Student: The target is a cupin domain-containing protein.

Its sequence is: MSTAPHRPDPATDGGGRTCAGEGFHPHLPAPDAAGPDAAVPLRARLHHIRADALDGDTAQTGGMRRFAAISGGTVGSEKLWMGQTHVAPATASSDHHHGESETAIHVVSGHPEFVFLDHSSGEPVEVRLRTGPGDYIFVPPYVPHREENPDPAHEAVVVIARSTQEAIVVNLPSLHAEPPTAP

The starting minibinder is: NSRDYQYRMLEMLMRQTLDYYQEKLEELAQAKKAKGSLSKAEARREANSKQGYERVLRMLRAFQAAQ

Structure prediction before any mutation:
């Protein structure tokens, strides 16, 4: 016997099937003529972006194909942006930072590498993080770095999440650029 | 002194970010001048760039005041 327990009954159950189809939230205002992707708070629904429906109108760097999944344009998000990047073989980004954005990276496939200067032990030391599928990288605001796919034959695929809708990419002449000496 | 270097480095990176936003705003101003108006995407980029510039400027000034 032990079926799932009955759903808790509100004070009255009229005995019929209810909640079929539209209108399970009868007091929600009808959307304006702006359509389903208007910038509306997420309280109205979950948004499901299928893997075959990513937004490819984002290209920024040769050798890297970037696709949006969660953005202001696709789901009306205000803070989060999330998408996917395919990094061609033997490809490196410029040295750069993302300004105020926090960036999270999840490696889906391949073995991308991330290069930065580590200041945690006094003298800056160039560090190369070699990653593989399942790994995560967090890039704090303003930290200079670059990403590379050194594989000569296979692309790397990563998921990117960031805290800003706009991709902030502030290019640098090198990781080792020195600040001006204080007068 | 490693702390002084890190502070000067952060200040430089913030100034570069202000320059980045200013360059974006100048590009949009030129586009508006050439076309008479901005597209929806361009207007969003303009608003984001103005807000970003103001945020970074506040951060830079607070950082300099703490020195």
């Amino acid at each position: 016997m032990s079926t799932a327990p009955h759903r808790p009954d509100p004070a009255t159950d009229g005995g019929g099937r209810t909640c079929a189809g539209e209108g399970f939230h009868p007091h929600l205002p009808a959307p304006d003529a702006a359509g389903p992707d208007a910038a509306v708070p997420l309280r109205a629904r979950l948004h499901h972006i299928r893997a075959d429906a990513l937004d490819g109108d984002t290209a920024q760097t040769g050798g890297m194909r970037r696709f949006a999944a969660i953005s202001g344009g696709t789901v009306g998000s205000e803070k989060l942006w999330m998408g996917q990047t395919h990094v061609a073989p033997a490809t490196a980004s410029s040295d750069h930072h993302h300004g105020e954005s926090e960036t999270a990276i999840h490696v889906v496939s391949g073995h991308p590498e991330f290069v930065f200067l580590d200041h945690s032990s006094g003298e800056p030391v160039e560090v190369r993080l070699r990653t593989g599928p399942g790994d995560y990288i967090f890039v704090p605001p303003y930290v200079p770095h670059r990403e590379e796919n050194p594989d000569p034959a296979h692309e790397a695929v990563v998921v990117i999440a960031r805290s800003t809708q706009e991709a902030i990419v502030v290019n640098l002449p090198s990781l080792h650029a020195e600040p001006p000496t204080a007068p | 002194n490693s702390r002084d270097y890190q502070y000067r480095m952060l200040e430089m990176l913030m100034r570069q970010t202000l320059d980045y936003y200013q360059e974006k705003l100048e590009e949009l101003a030129q586009a508006k001048k050439a076309k008479g108006s901005l597209s929806k995407a361009e207007a969003r980029r303009e608003a984001n760039s103005k807000q970003g510039y103001e945020r970074v400027l506040r951060m830079l000034r607070a950082f300099q005041a703490a020195q």

All structures and binding changes here are computed predictions, unconfirmed by measurement.

Binder T17 rests against target Y142, while binder Y20 lies along target I168, V169 and V170 and hydrogen-bonds to the A167 backbone. Will T17S/Y20H let the binder engage the target more strongly?

Tutor: No, it is predicted to engage far less strongly, and no reliable bound arrangement emerges. Both side chains shrink, probably giving up nonpolar contact, but their effects cannot be separated. The starting design remains the incumbent, the best so far.

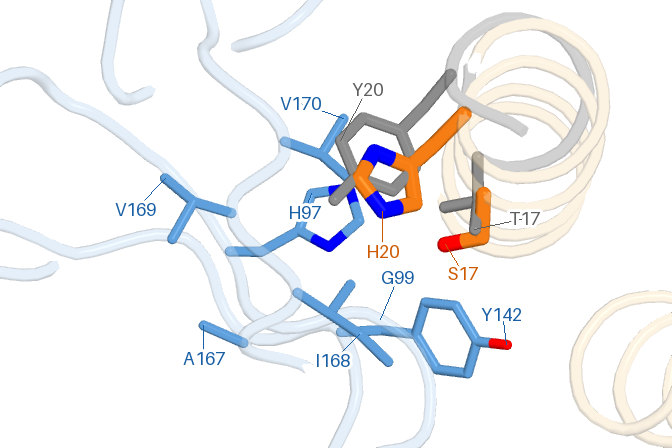
T17S/Y20H near target Y142 and A167 to V170, with old side chains gray, new ones orange and target residues blue. Each close-up shows one of several predicted models, with close polar atoms joined by dashes; the discussion ignores those that don't recur across predictions.

Student: Binder S49 only grazes target E166. Is binding enhanced in the S49K mutant?

Tutor: No, predicted binding is greatly diminished, and the binder's placement becomes uncertain. Lysine near glutamate looks attractive, so the contacts do not explain this loss.

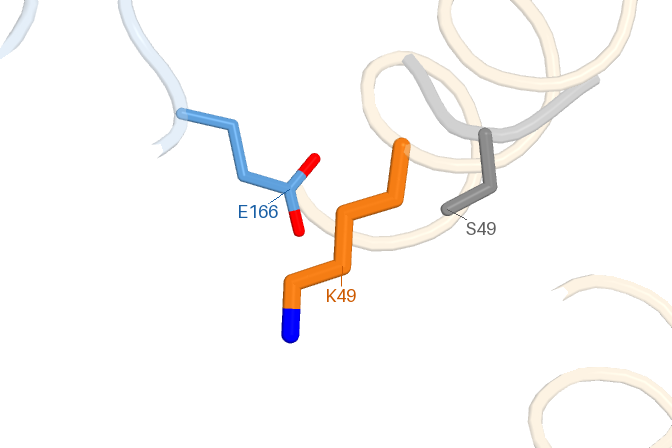
S49K overlaid on the earlier pose, beside target E166.

Student: Binder S2 brushes target G122, and binder Y21 lightly touches target E100 and I168. Does S2Q/Y21V retain, exceed or fall short of the incumbent's binding?

Tutor: It falls short in the prediction, with no dependable pose. Valine has less reach than tyrosine and suits helices less well, though either substitution could be responsible.

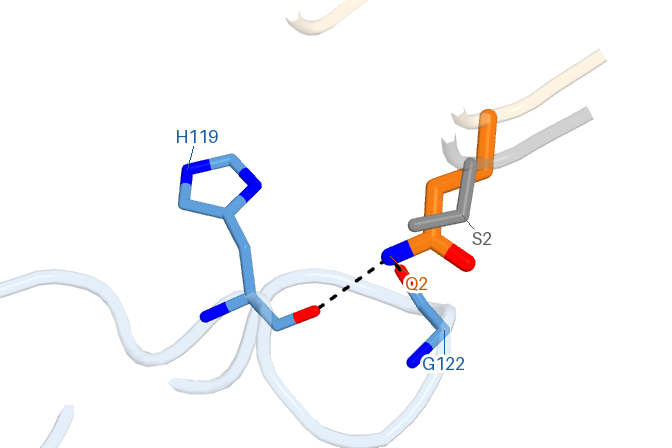
S2Q beside target H119 and G122.

Student: Binder Y5 contacts target H119 and P179, and binder L13 sits against target Y142 and P144. Is Y5S/L13F enhancing, neutral or detrimental for affinity?

Tutor: Detrimental, as modelled, and the binder cannot be placed with confidence. Losing the ring at position 5 may cost packing, or phenylalanine may fit poorly at 13.

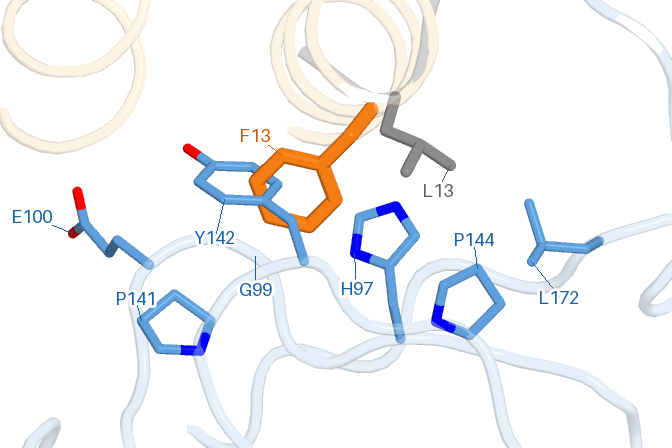
L13F overlaid on the earlier pose, among target H97, Y142, P144 and L172.

Student: Binder M12 lies on target E178, P179 and P180, while binder R45 just reaches target E166. How does binding shift, if at all, with M12W/R45D?

Tutor: Predicted binding shifts upward, making this the incumbent. W12 keeps methionine's partners and adds target A177, while D45 has no stable contact. The binder repositions, its R8 losing target P179 and P180 and its M59 easing off target Y142. A broad indole plausibly suits this proline-rich loop, although the pair does not isolate it.

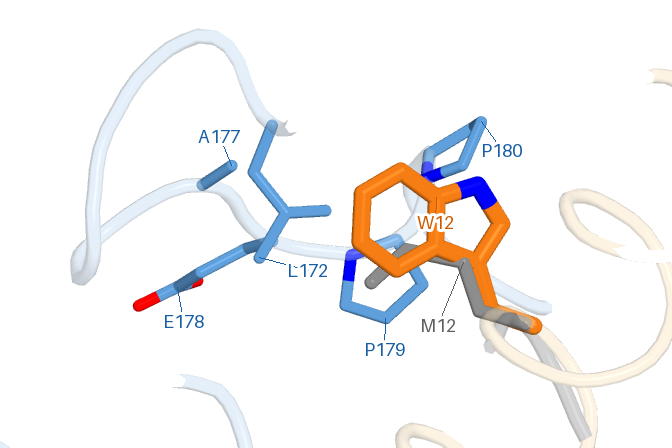
M12W beside target L172 and A177 to P180, with the old binder overlaid on the new pose.

Student: Binder L13 contacts target Y142 and P144. Were the binder to carry L13Y, how would it fare against the incumbent?

Tutor: Likely better, and this mutant is carried forward. Y13 keeps both contacts and adds target H97. As the pose adjusts, binder Q16 and Y21 hydrogen-bond to target H97 and E100 respectively, and binder T17 meets target G99, though binder Y20 loses a hydrogen bond to the target V169 backbone. A ring with a polar tip seems to suit this partly polar patch and may seat the first helix better.

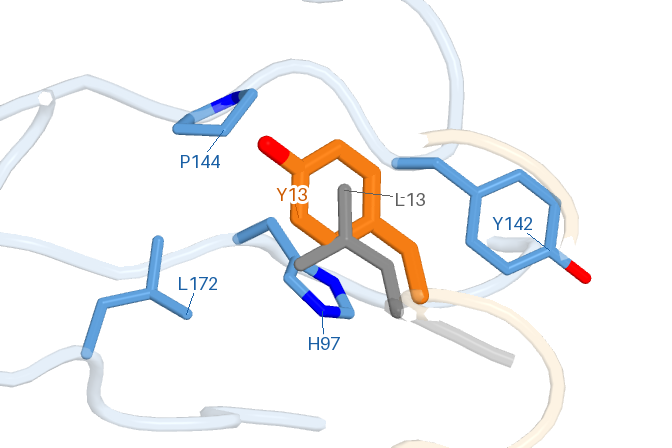
L13Y among target H97, Y142, P144 and L172.

Student: Binder S2 now rests on target G122, and binder K40 has no lasting contact. Will S2Y/K40F make the binder engage more strongly?

Tutor: No, less strongly, by prediction. Y2 meets target H119 instead, F40 finds no partner, and the pose moves, with binder Y20 losing target V170. That disturbance may outweigh the new contact.

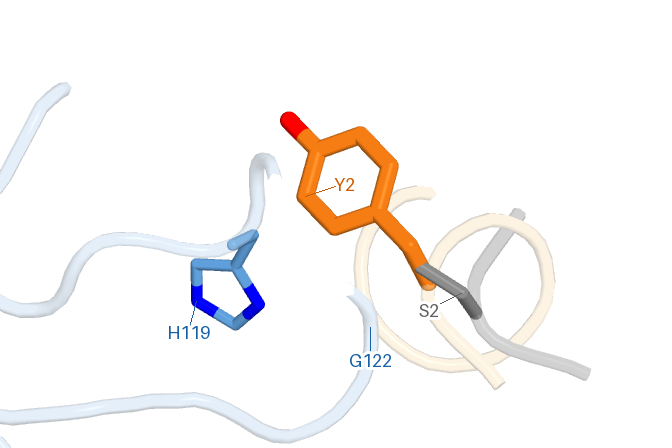
S2Y beside target H119 and G122.

Student: Binder R55 lies against target E100 and forms a salt bridge with it. Does R55A enhance binding?

Tutor: No, computed binding is diminished. Alanine makes no persistent contact, and binder S2 and R44 also lose target G122 and G72, respectively. The charge pair probably helps anchor the second helix.

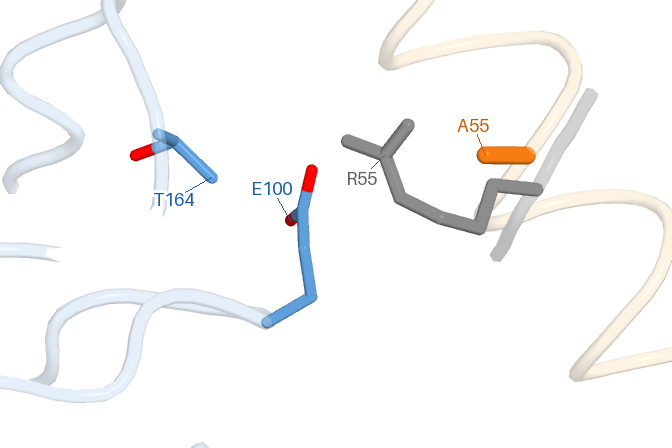
R55A near target E100 and T164.

Student: Binder G52 skims target E100. Does G52Y retain, exceed or fall short of the incumbent's binding?

Tutor: It is predicted to fall far short. Yet Y52 contacts target T164 and E166, and binder M9 gains target E178, so the contacts alone do not explain it. Perhaps the second helix needs a small residue here to approach comfortably.

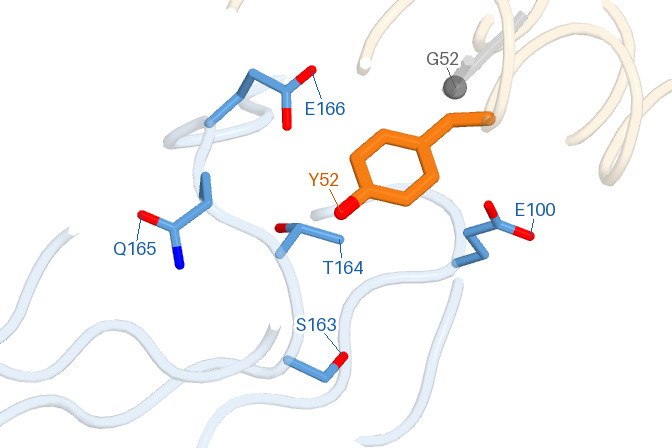
G52Y near target E100 and S163 to E166.

Student: Binder Y20 covers target E166 and I168 to V170, hydrogen-bonding to E166 and the A167 backbone. Binder R55 pairs with target E100. How would you classify the effect of Y20Q/R55H on affinity?

Tutor: Strongly detrimental in the prediction, leaving no trustworthy pose. Glutamine lacks the aromatic face, and histidine is shorter than arginine and mostly uncharged, so two anchors may weaken together.

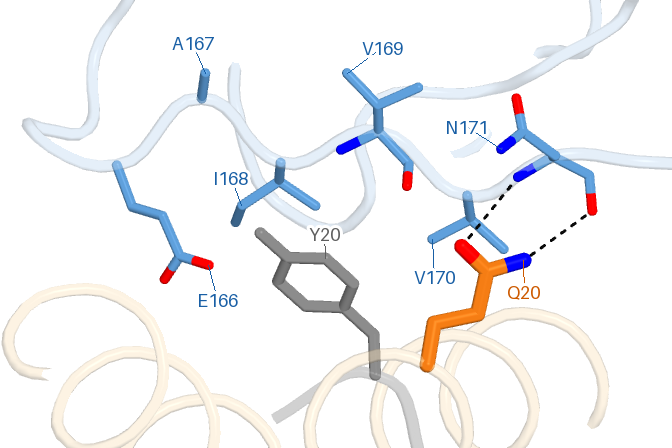
Y20Q beside target E166 to N171.

Student: Binder M59 now makes only glancing contact with target Y142. Can you tell me how binding shifts with M59L?

Tutor: It is expected to shift downward. L59 touches Y142 just as lightly, and binder S2 loses target G122. The local contacts offer no clear explanation.

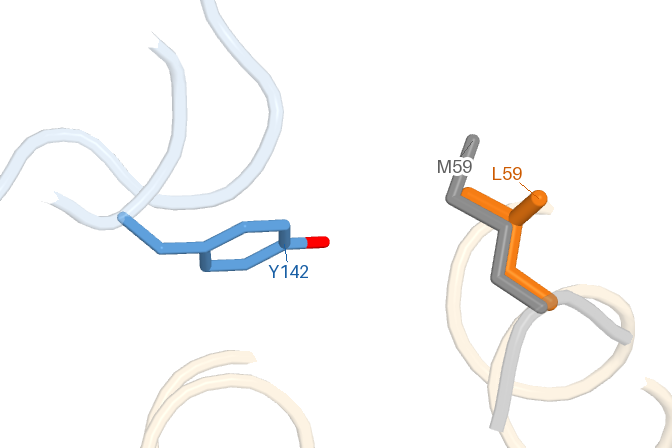
M59L beside target Y142.

Student: Binder T17 sits against target G99. How would a binder carrying T17W fare relative to the incumbent?

Tutor: Likely far worse, with no well-defined pose. Contact with glycine means lying close to the target's backbone, which probably leaves no room for tryptophan.

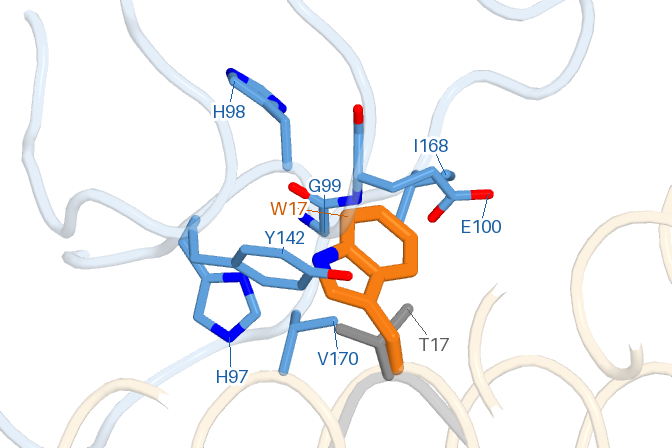
T17W overlaid on the earlier pose, near target H97 to E100, Y142 and I168.

Student: Binder D45 lies near target E166, which is also negative. Will D45E strengthen engagement?

Tutor: No, the mutant is predicted to engage about as strongly, so the incumbent stays. The pose moves, but E45 remains near E166, and extra length presumably does nothing to relieve the repulsion.

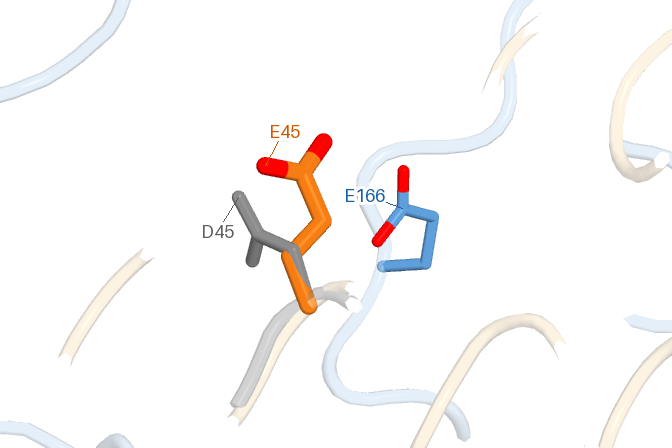
D45E beside target E166, with the old binder overlaid on the new pose.

Student: Binder W12 covers target A177, E178 and P179, and binder R55 has its salt bridge to target E100. Is binding enhanced by W12I/R55Y?

Tutor: No, modelled binding is diminished. I12 has no steady hold on the target, and Y55 touches E100 without pairing charges. Both losses could matter, and a new hydrogen bond from binder S2 to target H119 in the shifted pose apparently cannot compensate.

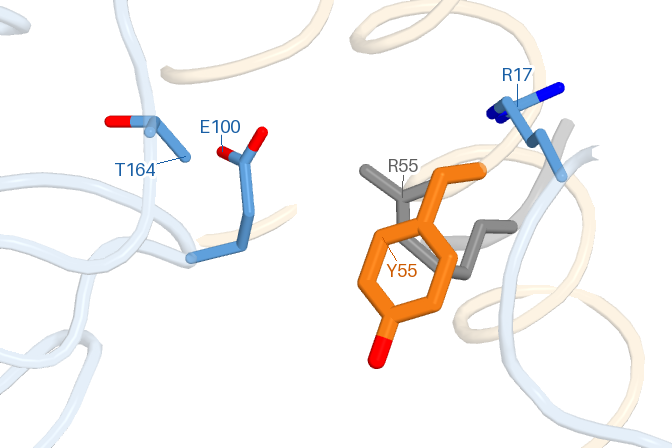
R55Y near target R17, E100 and T164.

Student: Binder Y20 lies along target E166 to V170, hydrogen-bonded to E166 and the A167 backbone, while binder M59 grazes target Y142. Does Y20W/M59V retain, exceed or fall short of the incumbent's binding?

Tutor: It exceeds it in the prediction and becomes the incumbent. W20 lies against target E166, A167, I168 and V170 and hydrogen-bonds to the V169 backbone. V59 has no stable contact, binder S2 loses target G122, and binder R55 packs less against target E100. Tryptophan may suit this loop by combining a wide face with a hydrogen-bond donor, but valine's contribution cannot be separated.

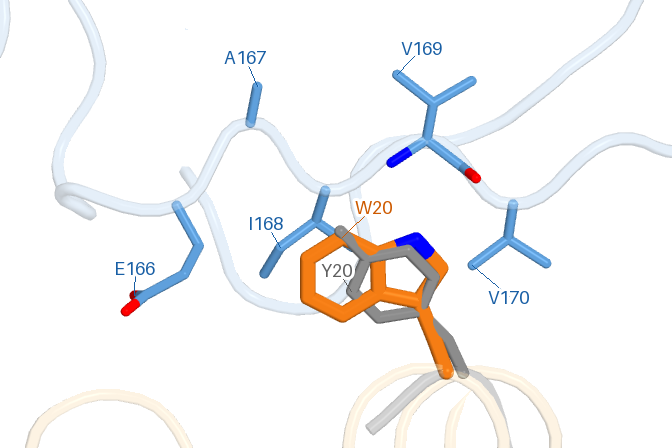
Y20W beside target E166 to V170.

Student: Binder W12 spans target A177 to P180, and binder Y13 contacts target H97, Y142 and P144. Is W12F/Y13L enhancing, neutral or detrimental?

Tutor: Detrimental to predicted affinity. F12 reaches only target P179 and P180, L13 loses target P144, and binder N48 loses target E166. Binder Y5, R8 and M9 gain contacts at target E178 or P179, but these seemingly cannot replace the coverage of the larger side chains.

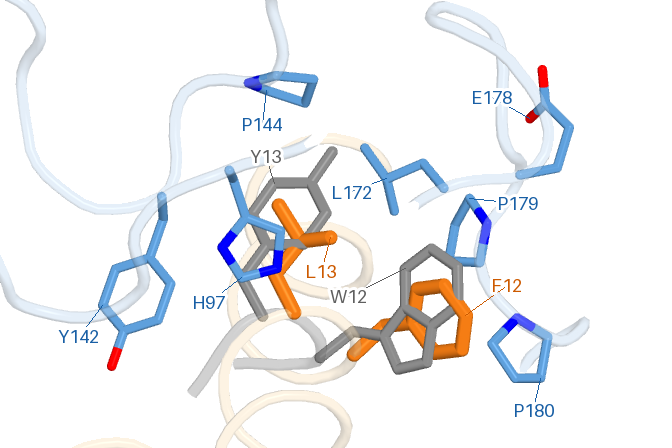
W12F/Y13L among target H97, Y142, P144 and E178 to P180.

Student: Binder D45 has no steady partner on the target. How does binding shift, if at all, with D45R?

Tutor: Computed binding shifts upward, and this mutant takes over. The restored arginine contacts target E166, binder N48 hydrogen-bonds to E166 and touches target Q165, and binder W12 gains target L172. Positive charge probably suits this acidic spot, which suggests that M12W/R45D gained despite its aspartate.

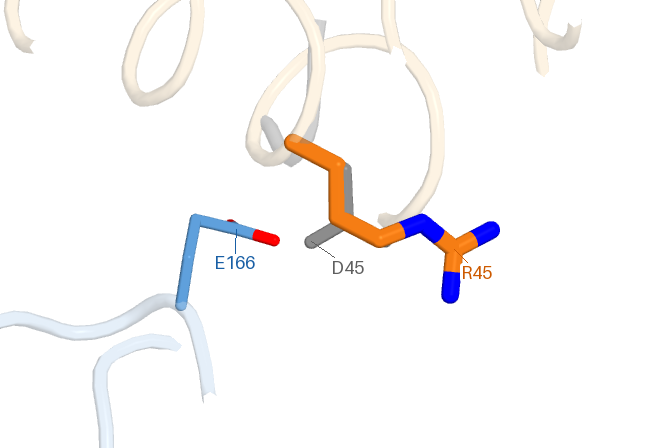
D45R beside target E166.

Student: Which design is best overall?

Tutor: This incumbent, which carries M12W/L13Y/Y20W/M59V. It is predicted to bind far better than the start, with a confidently modelled interface.

Its sequence is: NSRDYQYRMLEWYMRQTLDWYQEKLEELAQAKKAKGSLSKAEARREANSKQGYERVLRVLRAFQAAQ

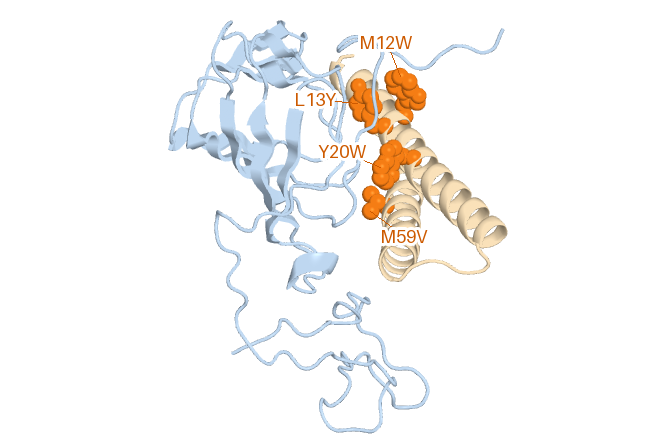
The whole final complex, with the target pale blue, the binder pale orange and side chains that differ from the start as orange spheres.

Student: What does this target want from a binder?

Tutor: The predictions favor large aromatics on the binder's first helix, laid against the target's loops: W12 on target L172 and A177 to P179, Y13 on target H97, Y142 and P144, and W20 along target E166 to V170. Of these, only Y13 is supported by a single substitution. Binder Q16 and Y21 add hydrogen bonds to target H97 and E100. On the second helix, the predictions favor arginines, with R45 facing target E166 and R55 facing target E100.

They disfavor bulky rings at binder positions 17 and 52, smaller replacements for the three aromatics, an acid at 45 and removal of the charge at 55. Lysine at 49 and leucine at 59 also fare poorly for unclear reasons, so neither a nearby opposite charge nor a conservative swap is automatically safe.